Side-chain substitutions in a minibinder against gluconokinase

The target was gluconokinase from Pseudomonadota: MGVCGCGKSTLAKRLAEQLNGIFLEGDAFHTPANIAKMSSGTPLTDADRQPWLETLGSEIRQQALSGAVVLACSSLKRSYRDLLRKQAGELFFVYLEGSPDLLNARLSARQGHYMSSSLLQSQLKDLEAPGDDEASVTLSIQESPDHLLECVLEQLSSAKSDLK

The starting minibinder was: QYFDIENESPEFLLEQLYKLLKKLYEKYIKNGGSKSMRNIVKEYFEFYYELKKKFKKGEDIEKIRILLYYVIKYAKKLLEQQ

All structures and binding effects described here were predicted by computer, and none was measured.

The first mutant introduced S36→H/M37→Y into the starting binder, which served as the reference, the best design so far. Binder S36 had rested on target T55, and M37 on target F29 and E59. For this mutant, the predicted strength of binding shrank. H36 kept the T55 contact and hydrogen-bonded to target S58, but Y37 touched only F29, and binder L78 and Q81 both came away from that ring. A rigid tyrosine may have crowded the packing around F29, although the two substitutions were not separated here.

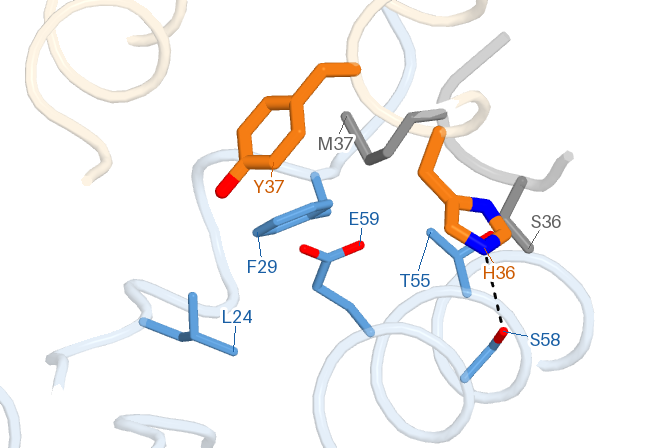
S36→H/M37→Y is shown near target F29, T55, S58 and E59, with old side chains in gray, new ones in orange and target residues in blue. Each close-up shows one of several predicted models, with close polar atoms joined by dashes; only those that persist from model to model count as bonds in the text.

The second mutant, E43→G/F47→D, altered two binder residues on helix 3 that had lain against target T31 and P32, respectively. Against the reference, it lost heavily on predicted affinity. No reliable bound arrangement emerged, so its contacts could not be read. Glycine tends to destabilize helices, and aspartate put a charge where an aromatic ring had covered a proline, so either could have been responsible.

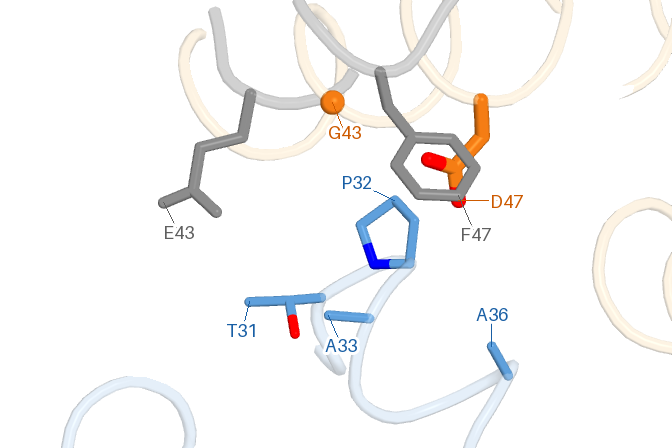
E43→G/F47→D is shown with target T31, P32, A33 and A36.

The third mutant was F47→L/Y70→L. Binder F47 had covered target P32, while Y70, on helix 4, had touched target S39. Following these substitutions, the modelled complex was about equally stable. Each leucine kept its predecessor's partner, and binder L67 and Y74 picked up target I35 and H30, respectively. Nonpolar bulk seemed sufficient at these two positions, without an aromatic ring.

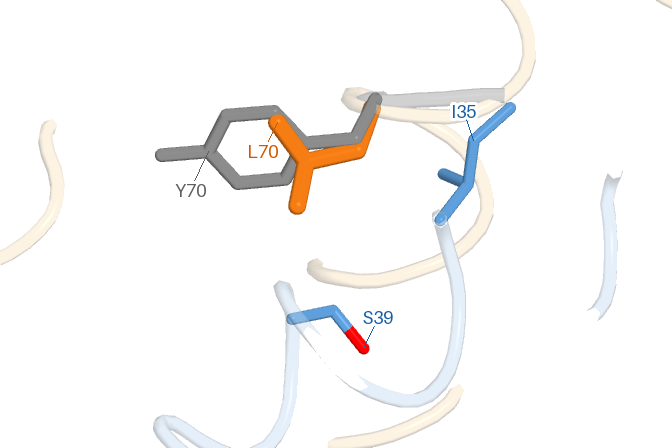
Y70→L is shown with target I35 and S39.

In the fourth mutant, S34→R/Y74→F, the binder gave up a loop serine that hydrogen-bonded to target E59 and a helix 4 tyrosine that lay against target D27, I35 and M38. The computed strength of binding persisted almost unchanged. R34 formed a salt bridge with E59 and reached target Q62, while F74 retained the tyrosine's partners. The hydroxyl at 74 therefore looked dispensable, and the salt bridge may have been too exposed to water to add much.

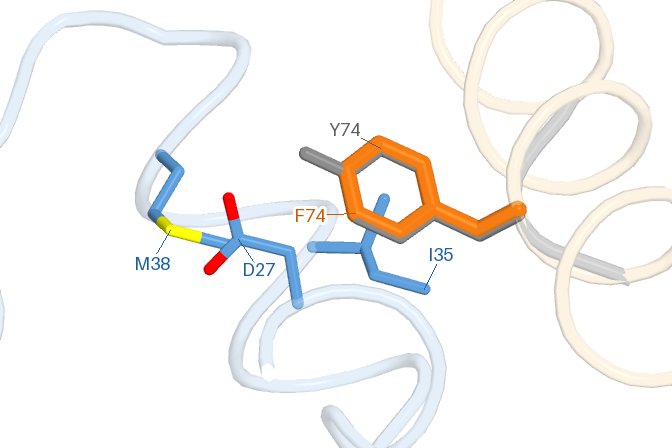
Y74→F is shown with target D27, I35 and M38.

The fifth mutant, S34→A/K77→M, replaced the same serine bonded to target E59, along with a helix 4 lysine that leaned on target A28. It roughly tied with the reference on predicted affinity. A34 could not make the hydrogen bond and only grazed target Q62, whereas M77 lay against target D27 and A28. Both substitutions may have been neutral, or a small loss and a small gain may have cancelled.

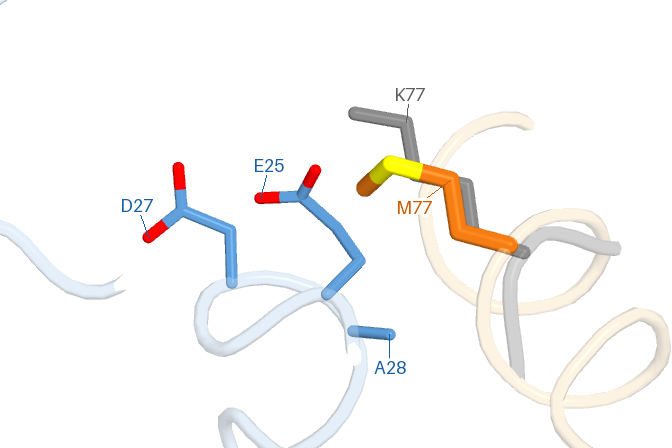
K77→M is shown with target E25, D27 and A28.

The sixth mutant was E43→P/Y74→H. Binder E43 had touched target T31, and Y74 had spanned target D27, I35 and M38. The resulting complex was predicted to be much less stable. P43 met target P32 instead, H74 kept only I35, and binder S36 left target T55. Proline probably distorted helix 3, and the smaller, more polar histidine may have failed to cover a surface that tyrosine and phenylalanine both covered.

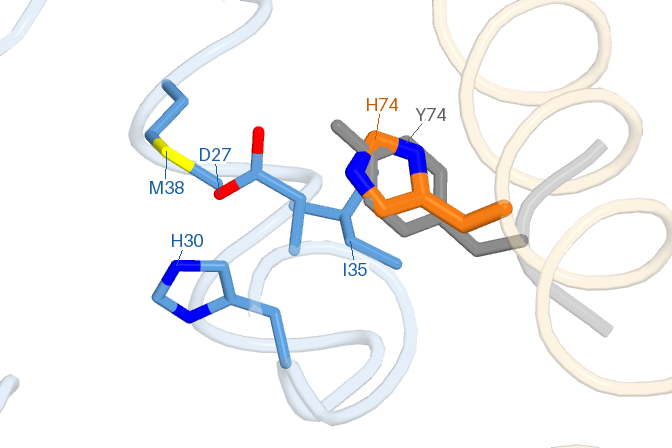
Y74→H is shown with target D27, H30, I35 and M38.

The seventh mutant, F47→L/K77→Y, changed the binder residues resting on target P32 and A28. Its predicted binding strength fell. L47 stayed on P32, and Y77 spread over target L24, E25, A28 and F29, hydrogen-bonding to the backbone of F23 and E25. However, the binder shifted: S34 and Q81 lost their hydrogen bonds, and Y74 left target M38. Since F47→L had been tolerated earlier, the tyrosine was the likelier cause, apparently making its contacts at the expense of existing ones.

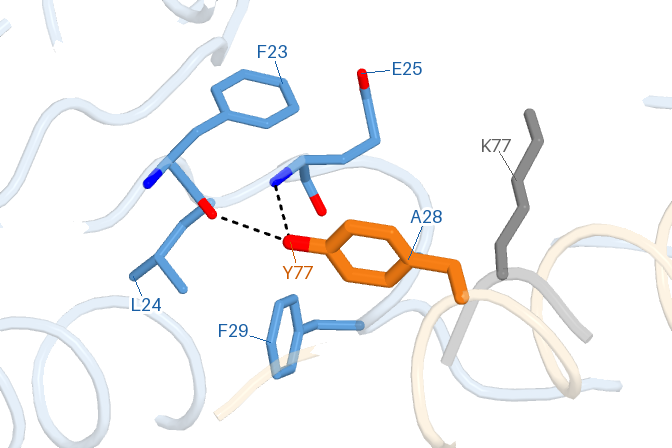
K77→Y is shown with target F23, L24, E25, A28 and F29.

The eighth mutant combined F47→L/L78→V. Binder F47 had sat on target P32, and L78, on helix 4, on target F29. Against the reference, this mutant lost on computed affinity. L47 again held P32, but V78 touched target A28 in place of F29, and binder M37 lost target E59. A new salt bridge from binder K77 to target D27 did not compensate. Valine was probably too short to reach F29, and it also suits helices less well than leucine.

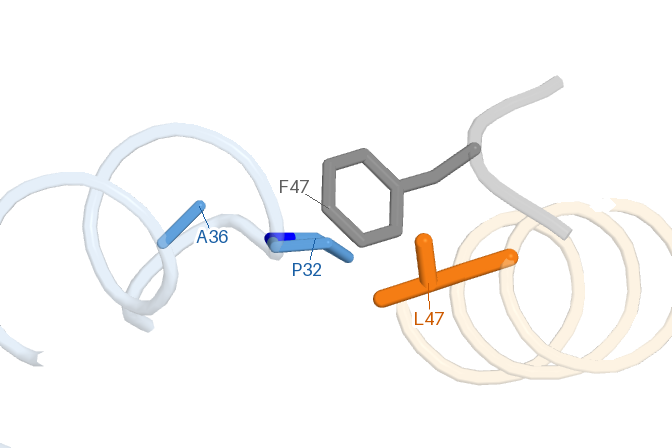
F47→L is shown with target P32 and A36.

The ninth mutant was S36→H/I40→L, both on helix 3, where the binder's serine had touched target T55 and its isoleucine target F29. Following these substitutions, the modelled complex was more stable, and this mutant became the reference. H36 lay along target E54, T55 and S58, while L40 kept F29 and added target T31. Both seemed to widen the interface without displacing their neighbours, though neither could be credited alone. The result also pointed to M37→Y as the first mutant's liability.

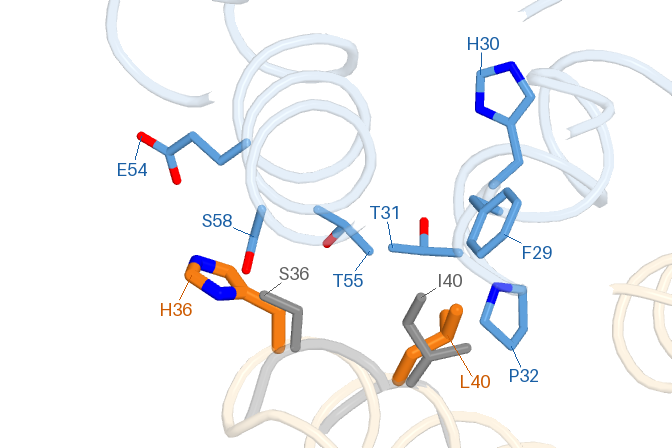
S36→H/I40→L is shown with target F29, T31, E54, T55 and S58.

The tenth mutant added F55→Y/L67→I to the new reference. Binder F55 had made no lasting contact with the target, and L67, on helix 4, had touched target A36. The predicted strength of binding held about steady. Y55 remained off the interface and I67 kept A36. Binder V71 gained target P32 and I35 while Y74 lost target M38, which suggested an even trade in packing.

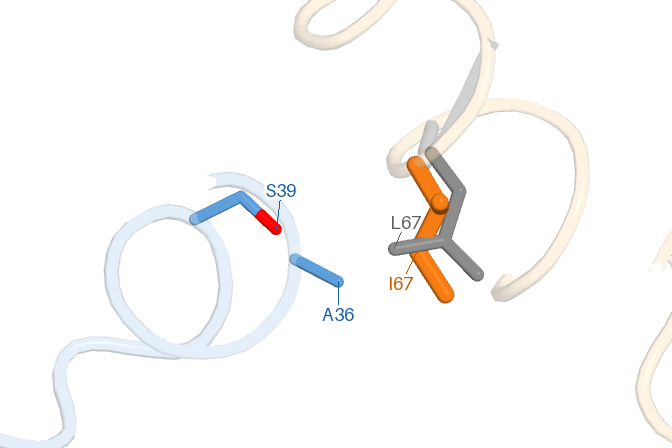
L67→I is shown with target A36 and S39.

The eleventh mutant, K77→Y/L78→M, replaced adjacent binder residues that had contacted target A28 and F29. It fell behind the reference on predicted affinity. Y77 again bonded to the backbone of target F23 and E25, but M78 only brushed A28. Binder S34, Y70 and Y74 lost target E59, S39 and M38, respectively. The overlap with the seventh mutant suggested that tyrosine at 77 pulled the binder out of place, and the loss of leucine from F29 probably added to the cost.

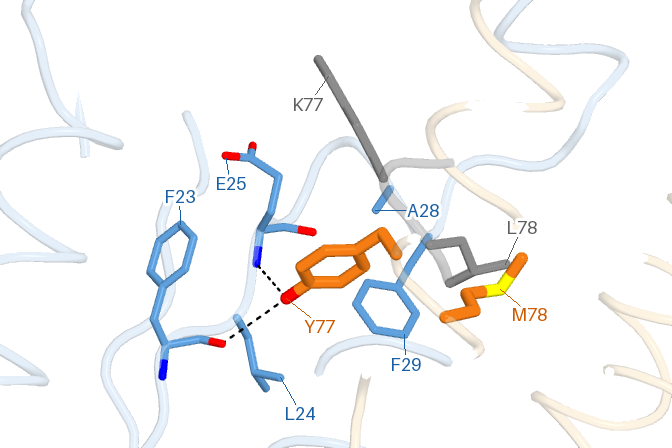
K77→Y/L78→M is shown with target F23, E25, A28 and F29.

The twelfth mutant was L40→Y/E43→R. Binder L40 had fitted against target F29 and T31, and E43 against T31. The complex was computed to be far less stable. No trustworthy binding geometry was found, so contacts offered no explanation. Tyrosine may have been too large for a space that suited isoleucine and leucine, or the charge reversal at 43 may have been unfavorable.

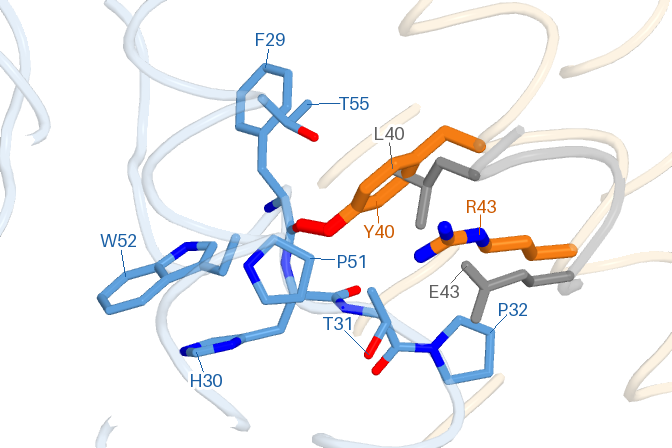
L40→Y/E43→R is shown with target F29, T31, P32, W52 and T55.

The thirteenth mutant carried Q1→S/K77→M. The binder's N-terminal Q1 had no consistent target partner, and K77 had leaned on target A28. Here the predicted strength of binding grew, and the mutant took over as the reference. S1 stayed clear of the target and M77 simply kept A28, so the contacts did not account for the gain. An uncharged chain may have suited the alanine better, but K77→M had brought no net gain alongside S34→A, and a contribution from Q1→S could not be excluded.

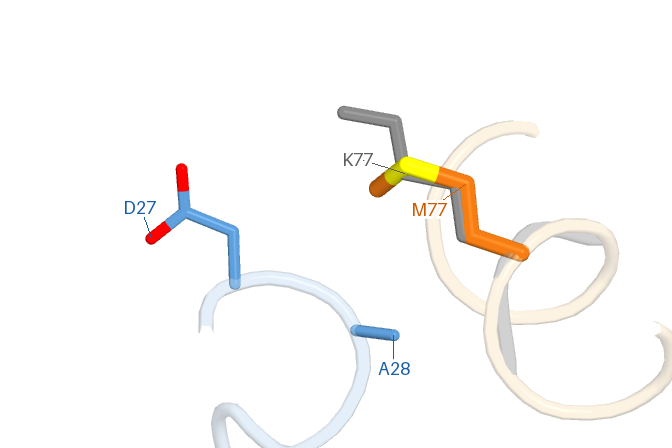
K77→M is shown with target D27 and A28.

The fourteenth mutant was F3→Y/M37→Y. Binder F3, on helix 1, had no regular contact with the target, whereas M37 lay on target F29 and E59. Against the reference, it lost on modelled affinity. Y3 stayed off the interface and Y37 kept both partners, but binder H36 lost target E54, and L78 again came away from F29. This repetition of the first mutant's pattern supported the idea that a ring at 37 disturbed the packing around F29.

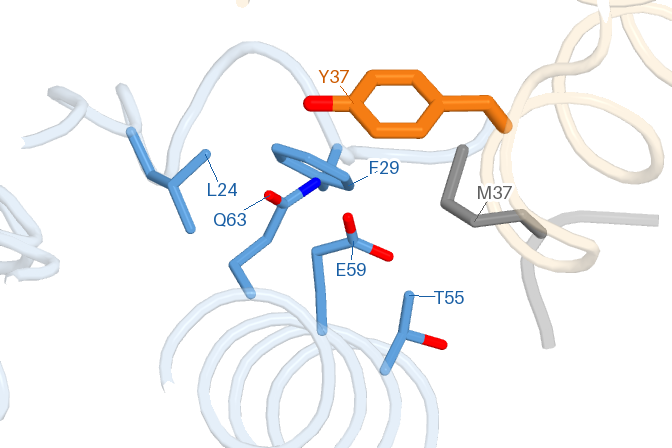
M37→Y is shown with target L24, F29, T55, E59 and Q63.

The fifteenth mutant paired F3→Y/V71→L, changing the same noncontacting binder phenylalanine and a helix 4 valine that only skimmed target I35. Following these substitutions, the predicted complex was about as stable as before. Y3 again made no lasting contact, while L71 reached target P32 and I35. The extra packing may have added little because binder Y44, F47 and Y74 already covered those residues. The tolerance of F3→Y here further implicated M37→Y in the preceding loss.

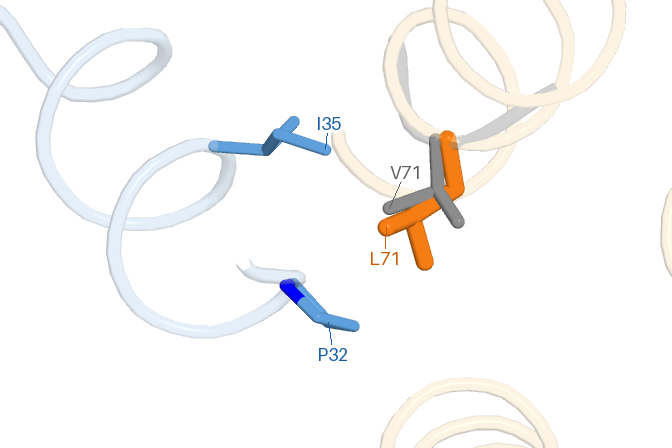
V71→L is shown with target P32 and I35.

The best design overall was the thirteenth mutant, which differed from the start by Q1→S/S36→H/I40→L/K77→M. It was predicted to bind far better than the starting binder, with a confidently modelled interface.

Its sequence was: SYFDIENESPEFLLEQLYKLLKKLYEKYIKNGGSKHMRNLVKEYFEFYYELKKKFKKGEDIEKIRILLYYVIKYAKMLLEQQ

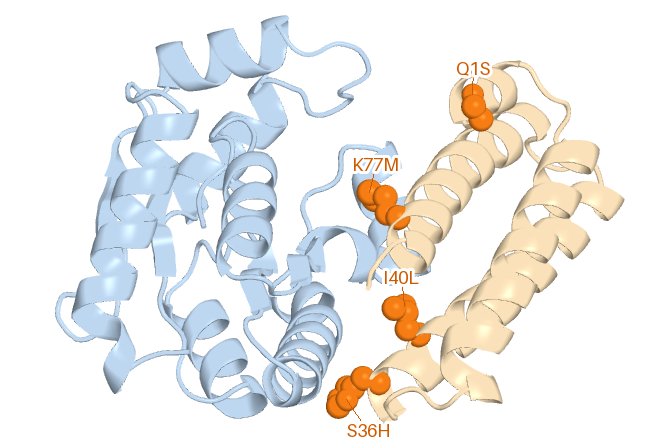
The whole final complex is shown with the target in pale blue, the binder in pale orange and the side chains that differ from the start as orange spheres.

Taken together, the predictions favored a binder that surrounded target F29 with medium-sized nonpolar side chains: methionine at 37 and leucine at 40 and 78, with Q81 alongside bonding to the backbone of target E25. They also favored nonpolar cover for target P32 from binder Y44 and phenylalanine or leucine at 47, and tyrosine or phenylalanine at 74 across target D27, I35 and M38. The best design placed histidine at 36 along target E54, T55 and S58, and methionine at 77 on target A28, although each arrived with a second substitution. Binder positions 34, 67, 70 and 71 accepted the alternatives tried.

The predictions argued against tyrosine at binder positions 37 and 77, and against giving up leucine at 78. The largest predicted losses all involved replacing E43 with glycine, proline or arginine, but these came with aspartate at 47, histidine at 74 and tyrosine at 40, respectively, so the pairs are best avoided without blaming either member. Throughout, new hydrogen bonds and salt bridges seemed to matter less than preserving the fit around target F29 and P32.